The target is the bacterial probable acyl carrier protein PigG: MLESKLINHIATQFLDGEKDGLDSQTPLFELNIVDSAAIFDLVDFLRQESKVSIGMQEIHPANFATVQSMVALVQRLKAHPEQGGAA

The starting binder is a nanobody, numbered sequentially along its chain: AVQLQASGGGFVQPGGSLRLSCAASGFTFDILAMGWFRQAPGKEREFVSAINWSGGTTYYADSVKGRFTISRDNSKNTVYLQMNSLRAEDTATYYCAALISDSTFGTWTLYWGQGTQVTVSS

Folding the sequences together gives this model.
Amino acid sequence: MLESKLINHIATQFLDGEKDGLDSQTPLFELNIVDSAAIFDLVDFLRQESKVSIGMQEIHPANFATVQSMVALVQRLKAHPEQGGAA
Amino acid sequence: AVQLQASGGGFVQPGGSLRLSCAASGFTFDILAMGWFRQAPGKEREFVSAINWSGGTTYYADSVKGRFTISRDNSKNTVYLQMNSLRAEDTATYYCAALISDSTFGTWTLYWGQGTQVTVSS
């Protein structure tokens, strides 16, 4: 659910709706699909879709490198909500 | 210490315009991006817009696309948000944010400014 919504969001916002070649393991930074400013949009999307709080310690490239990484981040924050609330 | 000084808020009627600005100071590393979030009373903070500091690529929440324009002046370490066609639902405290690198891969720090109030009401 989150995976497909996130792929669709990335395609819509950053690839003009084009999903060909975009999957959960696509290296988003290496292929210049996203940059550091896109992190702001992605954090907001993840928070809205999953109702998690994403703390500042989670804002780093490894967590946003792929769709799979972002799904894993959300799953971890749902299991340990106290980690997401720190600023 | 890093400081983000935001200004430009106010009271405006629907359809009106405001321009927010936010100047960054006190940092020793590189600004990677700056942006704006907003928070209405009783709601969670939400993303509004961001701009990549070196390349100038811009991002907008769907709710503000076509109405808001983010821009930057790198020589003044300042980001701007031009808000046009304002609506009642744009009423919120607007917070400037800066993503600043303080080391290589793995440590980015997000800094927040004090909010500036935007109130859109007839």

All structures and binding changes here are computed predictions, not measurements.

Q: In the binder's CDR3 loop, G106 grazes target P61 and T107 has no steady contact. What do the swaps G106N and T107E do?

A: Predicted affinity is about the same, so the starting design remains the template, the best design so far. N106 still only brushes P61, and E107 finds no partner, which probably explains the tolerance.

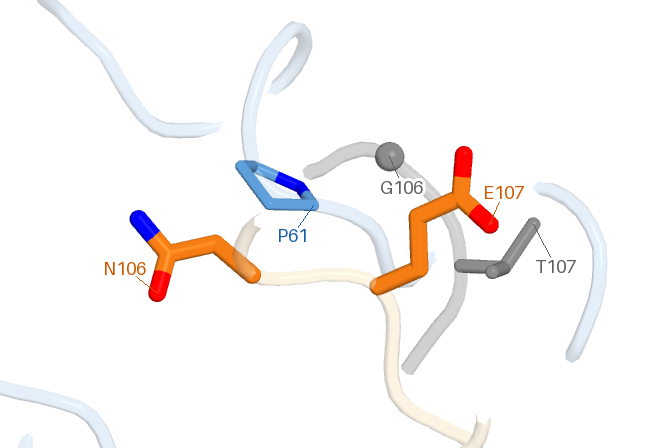
G106N and T107E near target P61, with old side chains gray, new ones orange and target residues blue. Only one of the repeated predictions is pictured each time, with dashes for its possible hydrogen bonds; some don't hold up in repeat predictions, and the text doesn't count them.

Q: Binder A33 in CDR1 rests on target A37 and F40, while N52 in CDR2 hydrogen-bonds to target D35. How do A33S and N52T fare?

A: The variant scores level with the template and is not kept. S33 gains hydrogen bonds to target S36 but leaves F40, and T52 touches D35 and A37 without the old bond. The gains and losses may cancel.

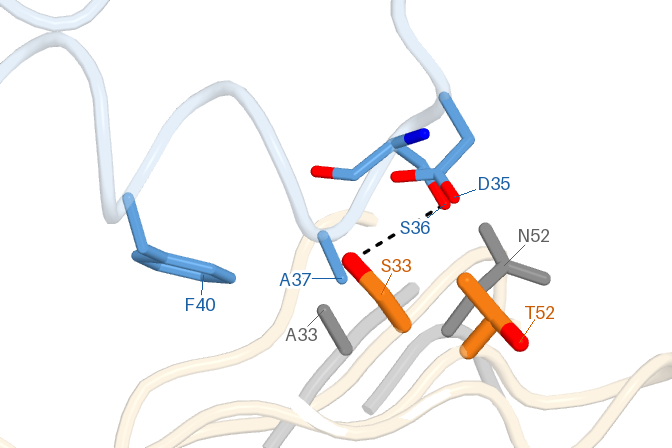
A33S and N52T beside target D35, S36, A37 and F40.

Q: Binder W108 in CDR3 lies against target F29, I39, H60 and P61. In CDR1, A33 touches target A37 and F40 and G35 skims F40, while G106 skims P61. What follows from A33G, G35A, G106N and W108M?

A: Computed binding goes down, and the variant cannot be placed reliably on the target. Losing the broad tryptophan ring is a plausible cause, but the four swaps cannot be separated.

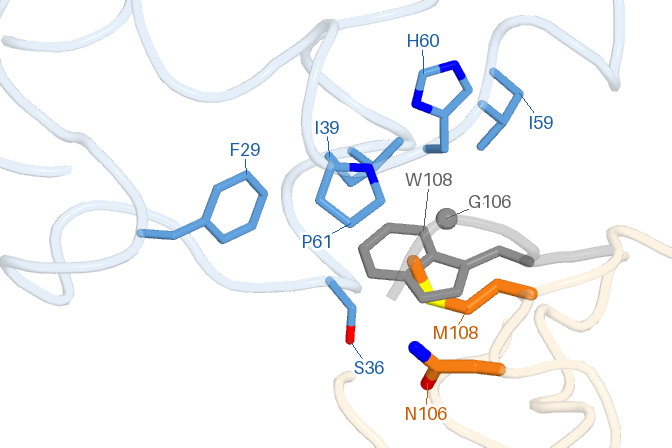
W108M and G106N with target F29, I39, H60 and P61.

Q: What if binder G106, at the edge of target P61, takes a large ring through G106W?

A: Computed binding hardly moves, and the template stays. Even tryptophan only grazes P61, suggesting that this position has room for bulk but little to bury it against.

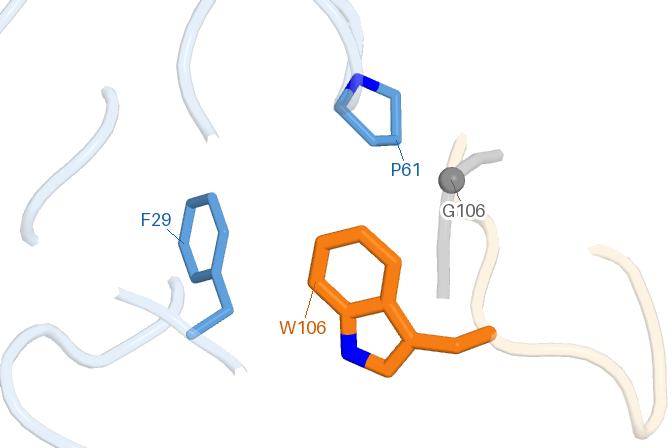
G106W near target F29 and P61.

Q: Binder L110 in CDR3 leans on target F40. What does L110W do?

A: Predicted affinity is much higher, and this variant becomes the template. W110 keeps F40 and also reaches target M56 and I59. This single swap earns the credit, probably because the wide indole ring covers more of that hydrophobic patch than leucine can.

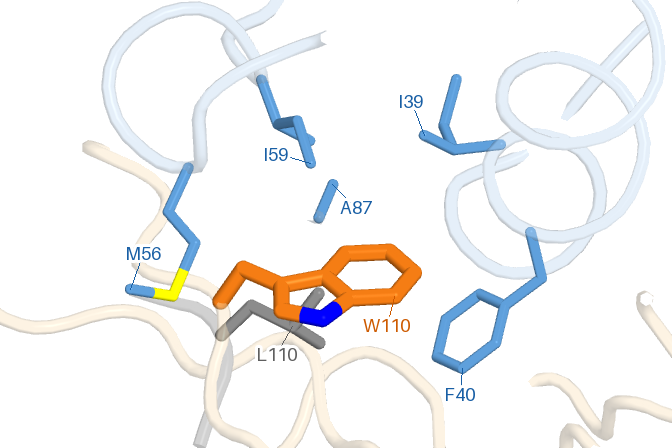
L110W among target I39, F40, M56 and I59.

Q: In CDR2, binder W53 has no steady contact, whereas Y59 touches target F14, D35, A37 and A38 and hydrogen-bonds to D35. What about W53L with Y59D?

A: The pair is expected to hurt badly. No dependable pose emerges, so the contacts cannot show why. Removing the tyrosine may matter in this setting, though W53 could also support the loop's shape.

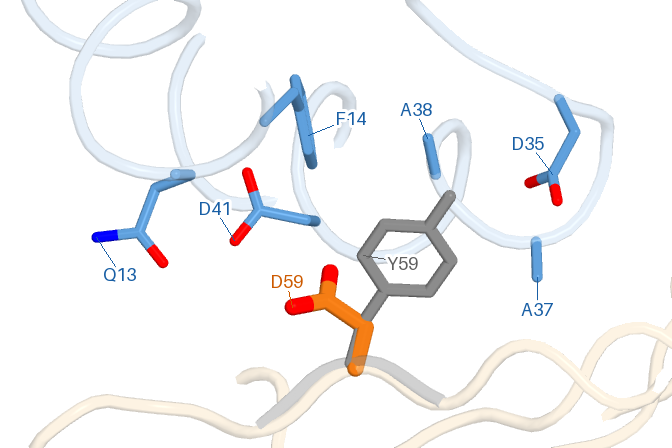
Y59D with target Q13, F14, D35 and D41.

Q: The backbone of binder L32 in CDR1 bonds to target S36, and G35 skims target F40. Binder Y59 sits by target F14 and D35, and W110 covers target F40, M56 and I59. How do L32T, G35V, Y59M and W110I do together?

A: They score far below the template, with no trustworthy pose. Two well-connected aromatic rings disappear at once, and valine may crowd the space that glycine leaves beside F40.

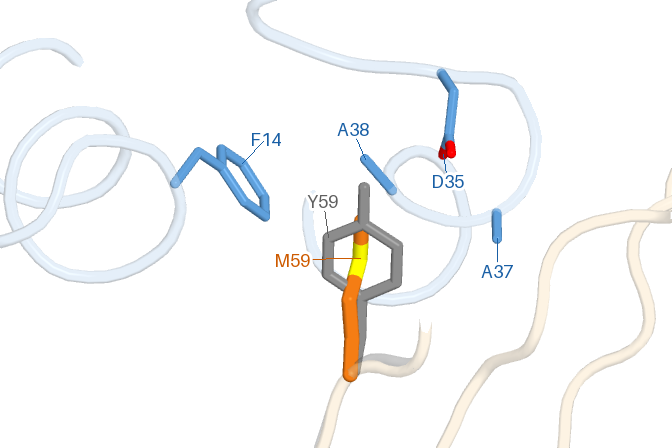
Y59M with target F14, D35, A37 and A38.

Q: Binder L32 bonds to target S36, N52 bonds to target D35 and S36, I100 in CDR3 has no steady partner, and W110 spans the patch around target M56. What comes of L32D, N52T, I100E and W110L?

A: Computed binding goes down sharply. D32 and T52 touch the target without their predecessors' hydrogen bonds, and L110 falls short of M56. Undoing L110W probably explains much of the drop.

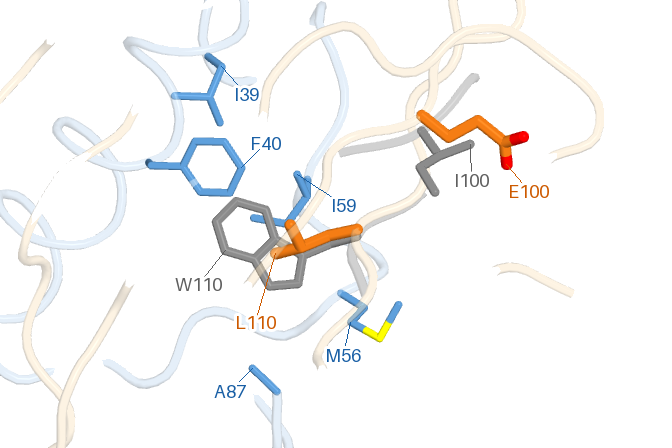
W110L and I100E, with target F40, M56 and I59.

Q: Binder Y59 lies on target F14, D35, A37 and A38, and G106 brushes target P61. What happens with Y59D and G106N?

A: Predicted affinity is far lower. The binder shifts, so that D59 forms a salt bridge with target R47, and N106 hydrogen-bonds to target F29, N32, V34 and S36. These new bonds apparently do not make up for leaving the earlier arrangement.

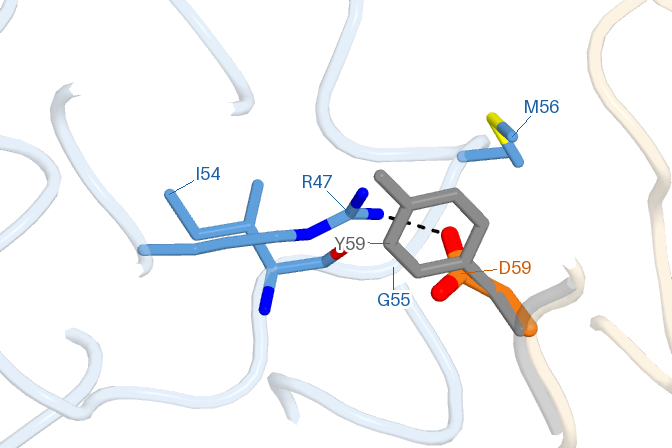
Y59D with target R47, I54, G55 and M56.

Q: Binder G55 in CDR2 and T107 and T109 in CDR3 have no lasting contacts, and G106 just reaches target P61. What is the effect of G55R, G106N, T107E and T109Y?

A: The variant scores above the template and replaces it, carrying all four swaps forward. R55 grazes target N32, the other three make no steady contact, and binder L32 now rests against target S36. These small changes do not clearly explain the gain, and no single swap can claim it.

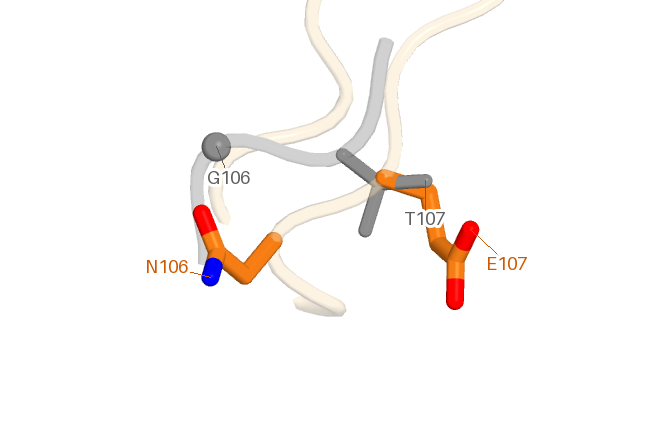
G106N and T107E, with no target residue near enough to draw.

Q: Binder Y59 hydrogen-bonds to target D35 as well as packing beside it, and L99 in CDR3 touches target F40. How do Y59F and L99I fare?

A: Computed binding goes down steeply. F59 keeps target F14, A37 and A38 but loses D35, while I99 holds F40 and adds target I39. Giving up the hydroxyl's bond with no polar replacement may be the cost, although isoleucine's different branching could contribute.

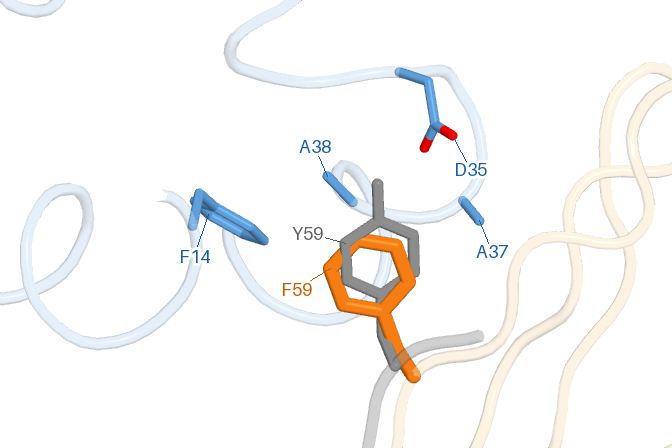
Y59F beside target F14, D35, A37 and A38.

Q: Binder L32 meets target S36, G35 skims target F40, A50 in CDR2 touches target A37 and F40, and W108 covers target F29, I39, H60 and P61. What do L32H, G35L, A50V and W108M do?

A: They are expected to hurt greatly, and the binder's placement becomes uncertain. Larger side chains at 35 and 50 may leave too little room for F40, and methionine probably cannot match the tryptophan's flat surface.

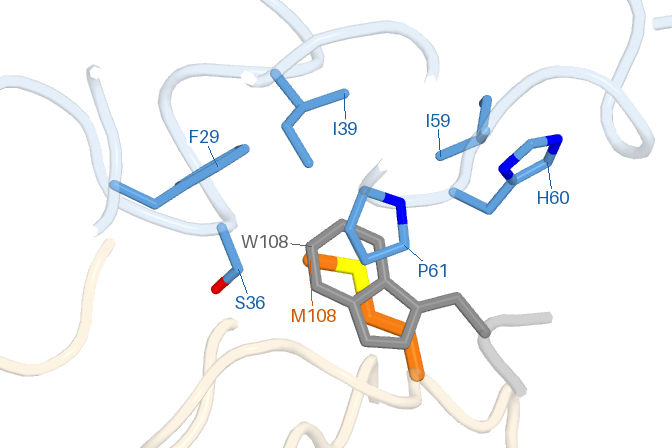
W108M with target F29, I39, H60 and P61.

Q: Binder Y59 still contacts target F14, D35, A37 and A38, and I100 has no steady partner. What does Y59D with I100E do on this template?

A: Predicted affinity is higher, and both swaps enter the template. D59 hydrogen-bonds to target Q13 and touches target F14 and D41, despite sharing D41's negative charge. Binder T57 gains a bond to D35 as N52 loses one, and the backbone of binder Y60 bonds to Q13. E100 makes no steady contact. The rearranged bonds may compensate for the tyrosine, but both swaps also appear in much poorer variants, so their value seems to depend on context.

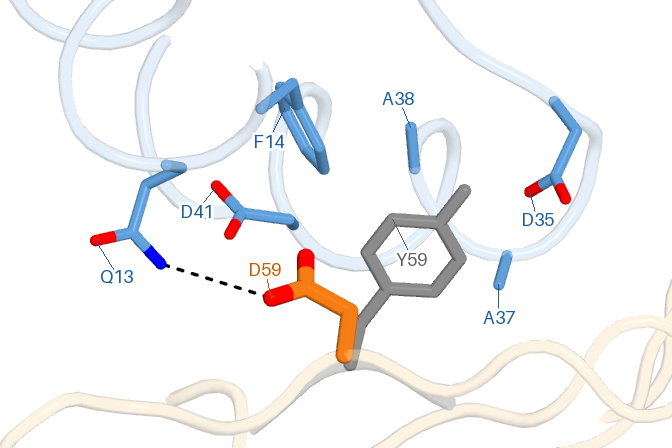
Y59D among target Q13, F14, D35 and D41.

Q: Binder A33 now sits against target S36 and F40. What does A33L do?

A: It scores far below the template, and no convincing pose is found. Since serine is tolerated here in an earlier pair, the likely problem is leucine's size in a tight space.

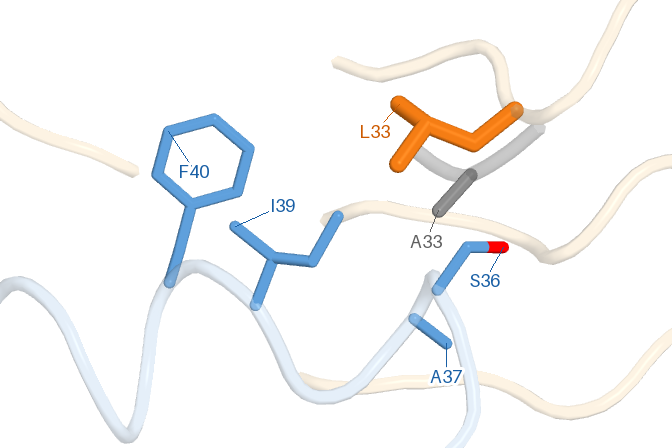
A33L with target S36, A37, I39 and F40.

Q: Binder N52 touches target D35 and hydrogen-bonds to target S36. What about N52E?

A: Predicted affinity is much lower. E52 brings a negative charge close to D35 and lacks the S36 bond, while binder D59 and Y60 both lose their bonds to target Q13. Repulsion, perhaps with the added length, probably unsettles this stretch of the interface.

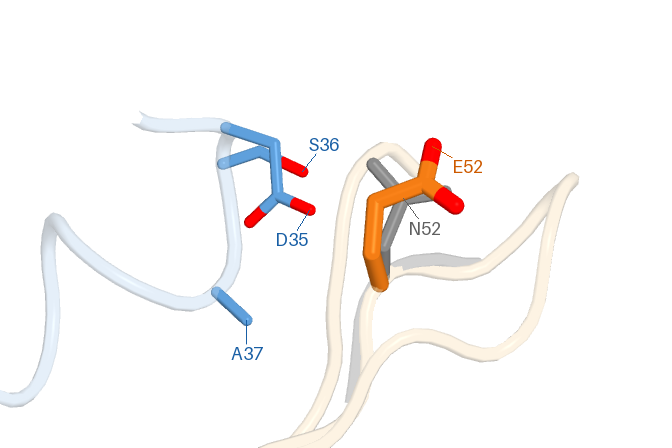
N52E beside target D35, S36 and A37.

Q: Binder N52, D59 and E107 now hydrogen-bond to target S36, Q13 and H60 respectively, and W108 contacts target F29, I39, I59, H60, P61 and F64. How do N52S, D59T, E107Y and W108V fare?

A: Computed binding goes down a long way. S52 bonds to target D35 instead, T59 retains only target F14, Y107 has no steady partner, and V108 reaches just I59 and P61. Reduced packing at 108 is a likely contributor, alongside the lost bonds.

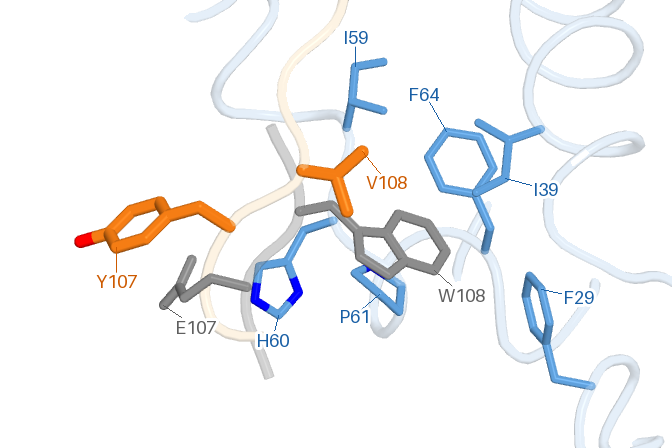
W108V and E107Y with target F29, I59, H60 and P61.

Q: Binder G35 lightly touches target F40, and W108 lies across the patch running from target F29 to F64. What results from G35I and W108V?

A: The variant scores well below the template, a large loss, and its pose is unresolved. Isoleucine may crowd F40 while valine leaves the other patch underfilled, and either could be responsible.

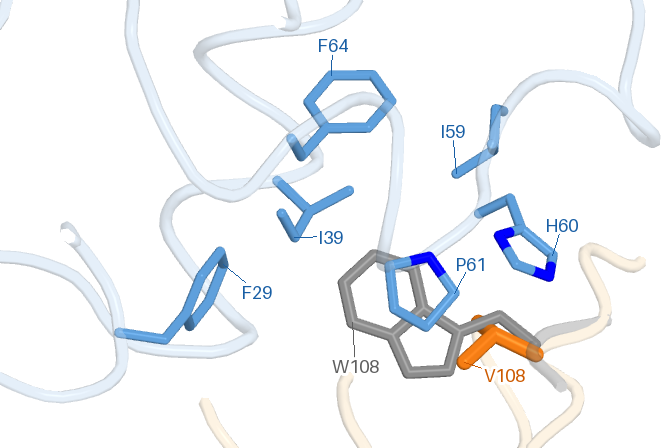
W108V with target F29, I39, I59, H60, P61 and F64.

Q: What if binder W108, on that same patch, is changed alone by W108E?

A: The swap is expected to hurt severely. E108 holds on to target P61 only, and neighbouring binder N106 and E107 lose contacts with target P61 and H60. This isolates the importance of position 108, where a charged side chain seems a poor match for a mostly hydrophobic surface.

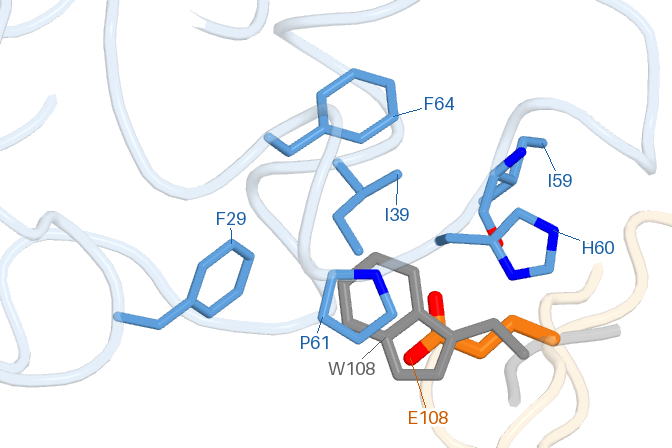
W108E facing target F29, I39, I59, H60, P61 and F64.

Q: Binder A33 touches target S36 and F40, and D59 meets target Q13, F14 and D41. What do A33S and D59Y do?

A: Predicted affinity is essentially unchanged, so the template stands. S33 hydrogen-bonds to target S36 and the backbone of target A37. Binder Y59 and N52 regain their bonds to target D35, while T57 and Y60 lose theirs to D35 and Q13. The two networks look comparable, which cautions against crediting D59 alone for the earlier gain.

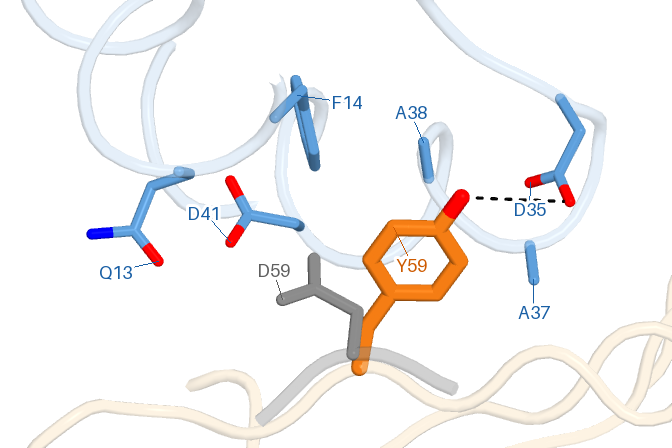
D59Y among target Q13, F14, D35 and D41.

The best design overall carries G55R, Y59D, I100E, G106N, T107E, T109Y and L110W. Its predicted affinity is far higher than the starting design's, and its interface is modelled with confidence.

Its sequence is: AVQLQASGGGFVQPGGSLRLSCAASGFTFDILAMGWFRQAPGKEREFVSAINWSRGTTDYADSVKGRFTISRDNSKNTVYLQMNSLRAEDTATYYCAALESDSTFNEWYWYWGQGTQVTVSS

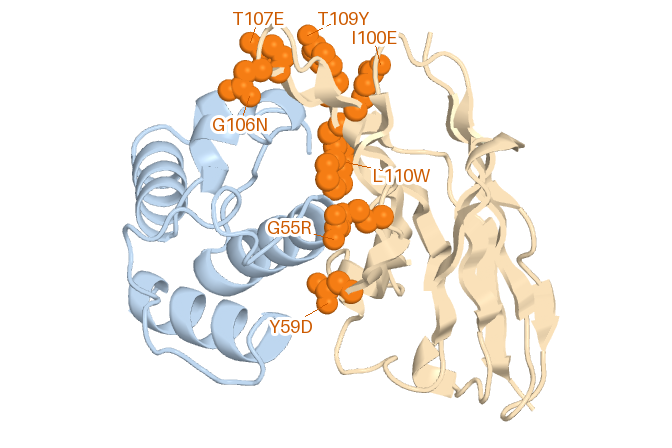
The whole final complex, with the target pale blue, the binder pale orange and side chains that differ from the start as orange spheres.

The predictions favor a binder with two large aromatic side chains in CDR3: W108 on target F29, I39, I59, H60, P61 and F64, and W110 on target F40, M56 and I59. Single swaps support both. Target F40 is also enclosed by binder A33, F37, F47, A50, A97 and L99. Position 33 is best kept small, as alanine or serine. Binder G35 and A50 probably should stay small too, though they are only enlarged alongside other swaps.

Around target Q13, D35 and S36, the predictions favor hydrogen-bonding partners in CDR2: a compact neutral residue such as asparagine at 52, and tyrosine or, in a suitable background, aspartate at 59. Binder positions 106 and 107 are more forgiving. The changes to avoid are shrinking either tryptophan, putting an acid at 108, crowding target F40, placing glutamate at 52 beside target D35, and giving up the hydrogen bond at 59 with nothing in its place.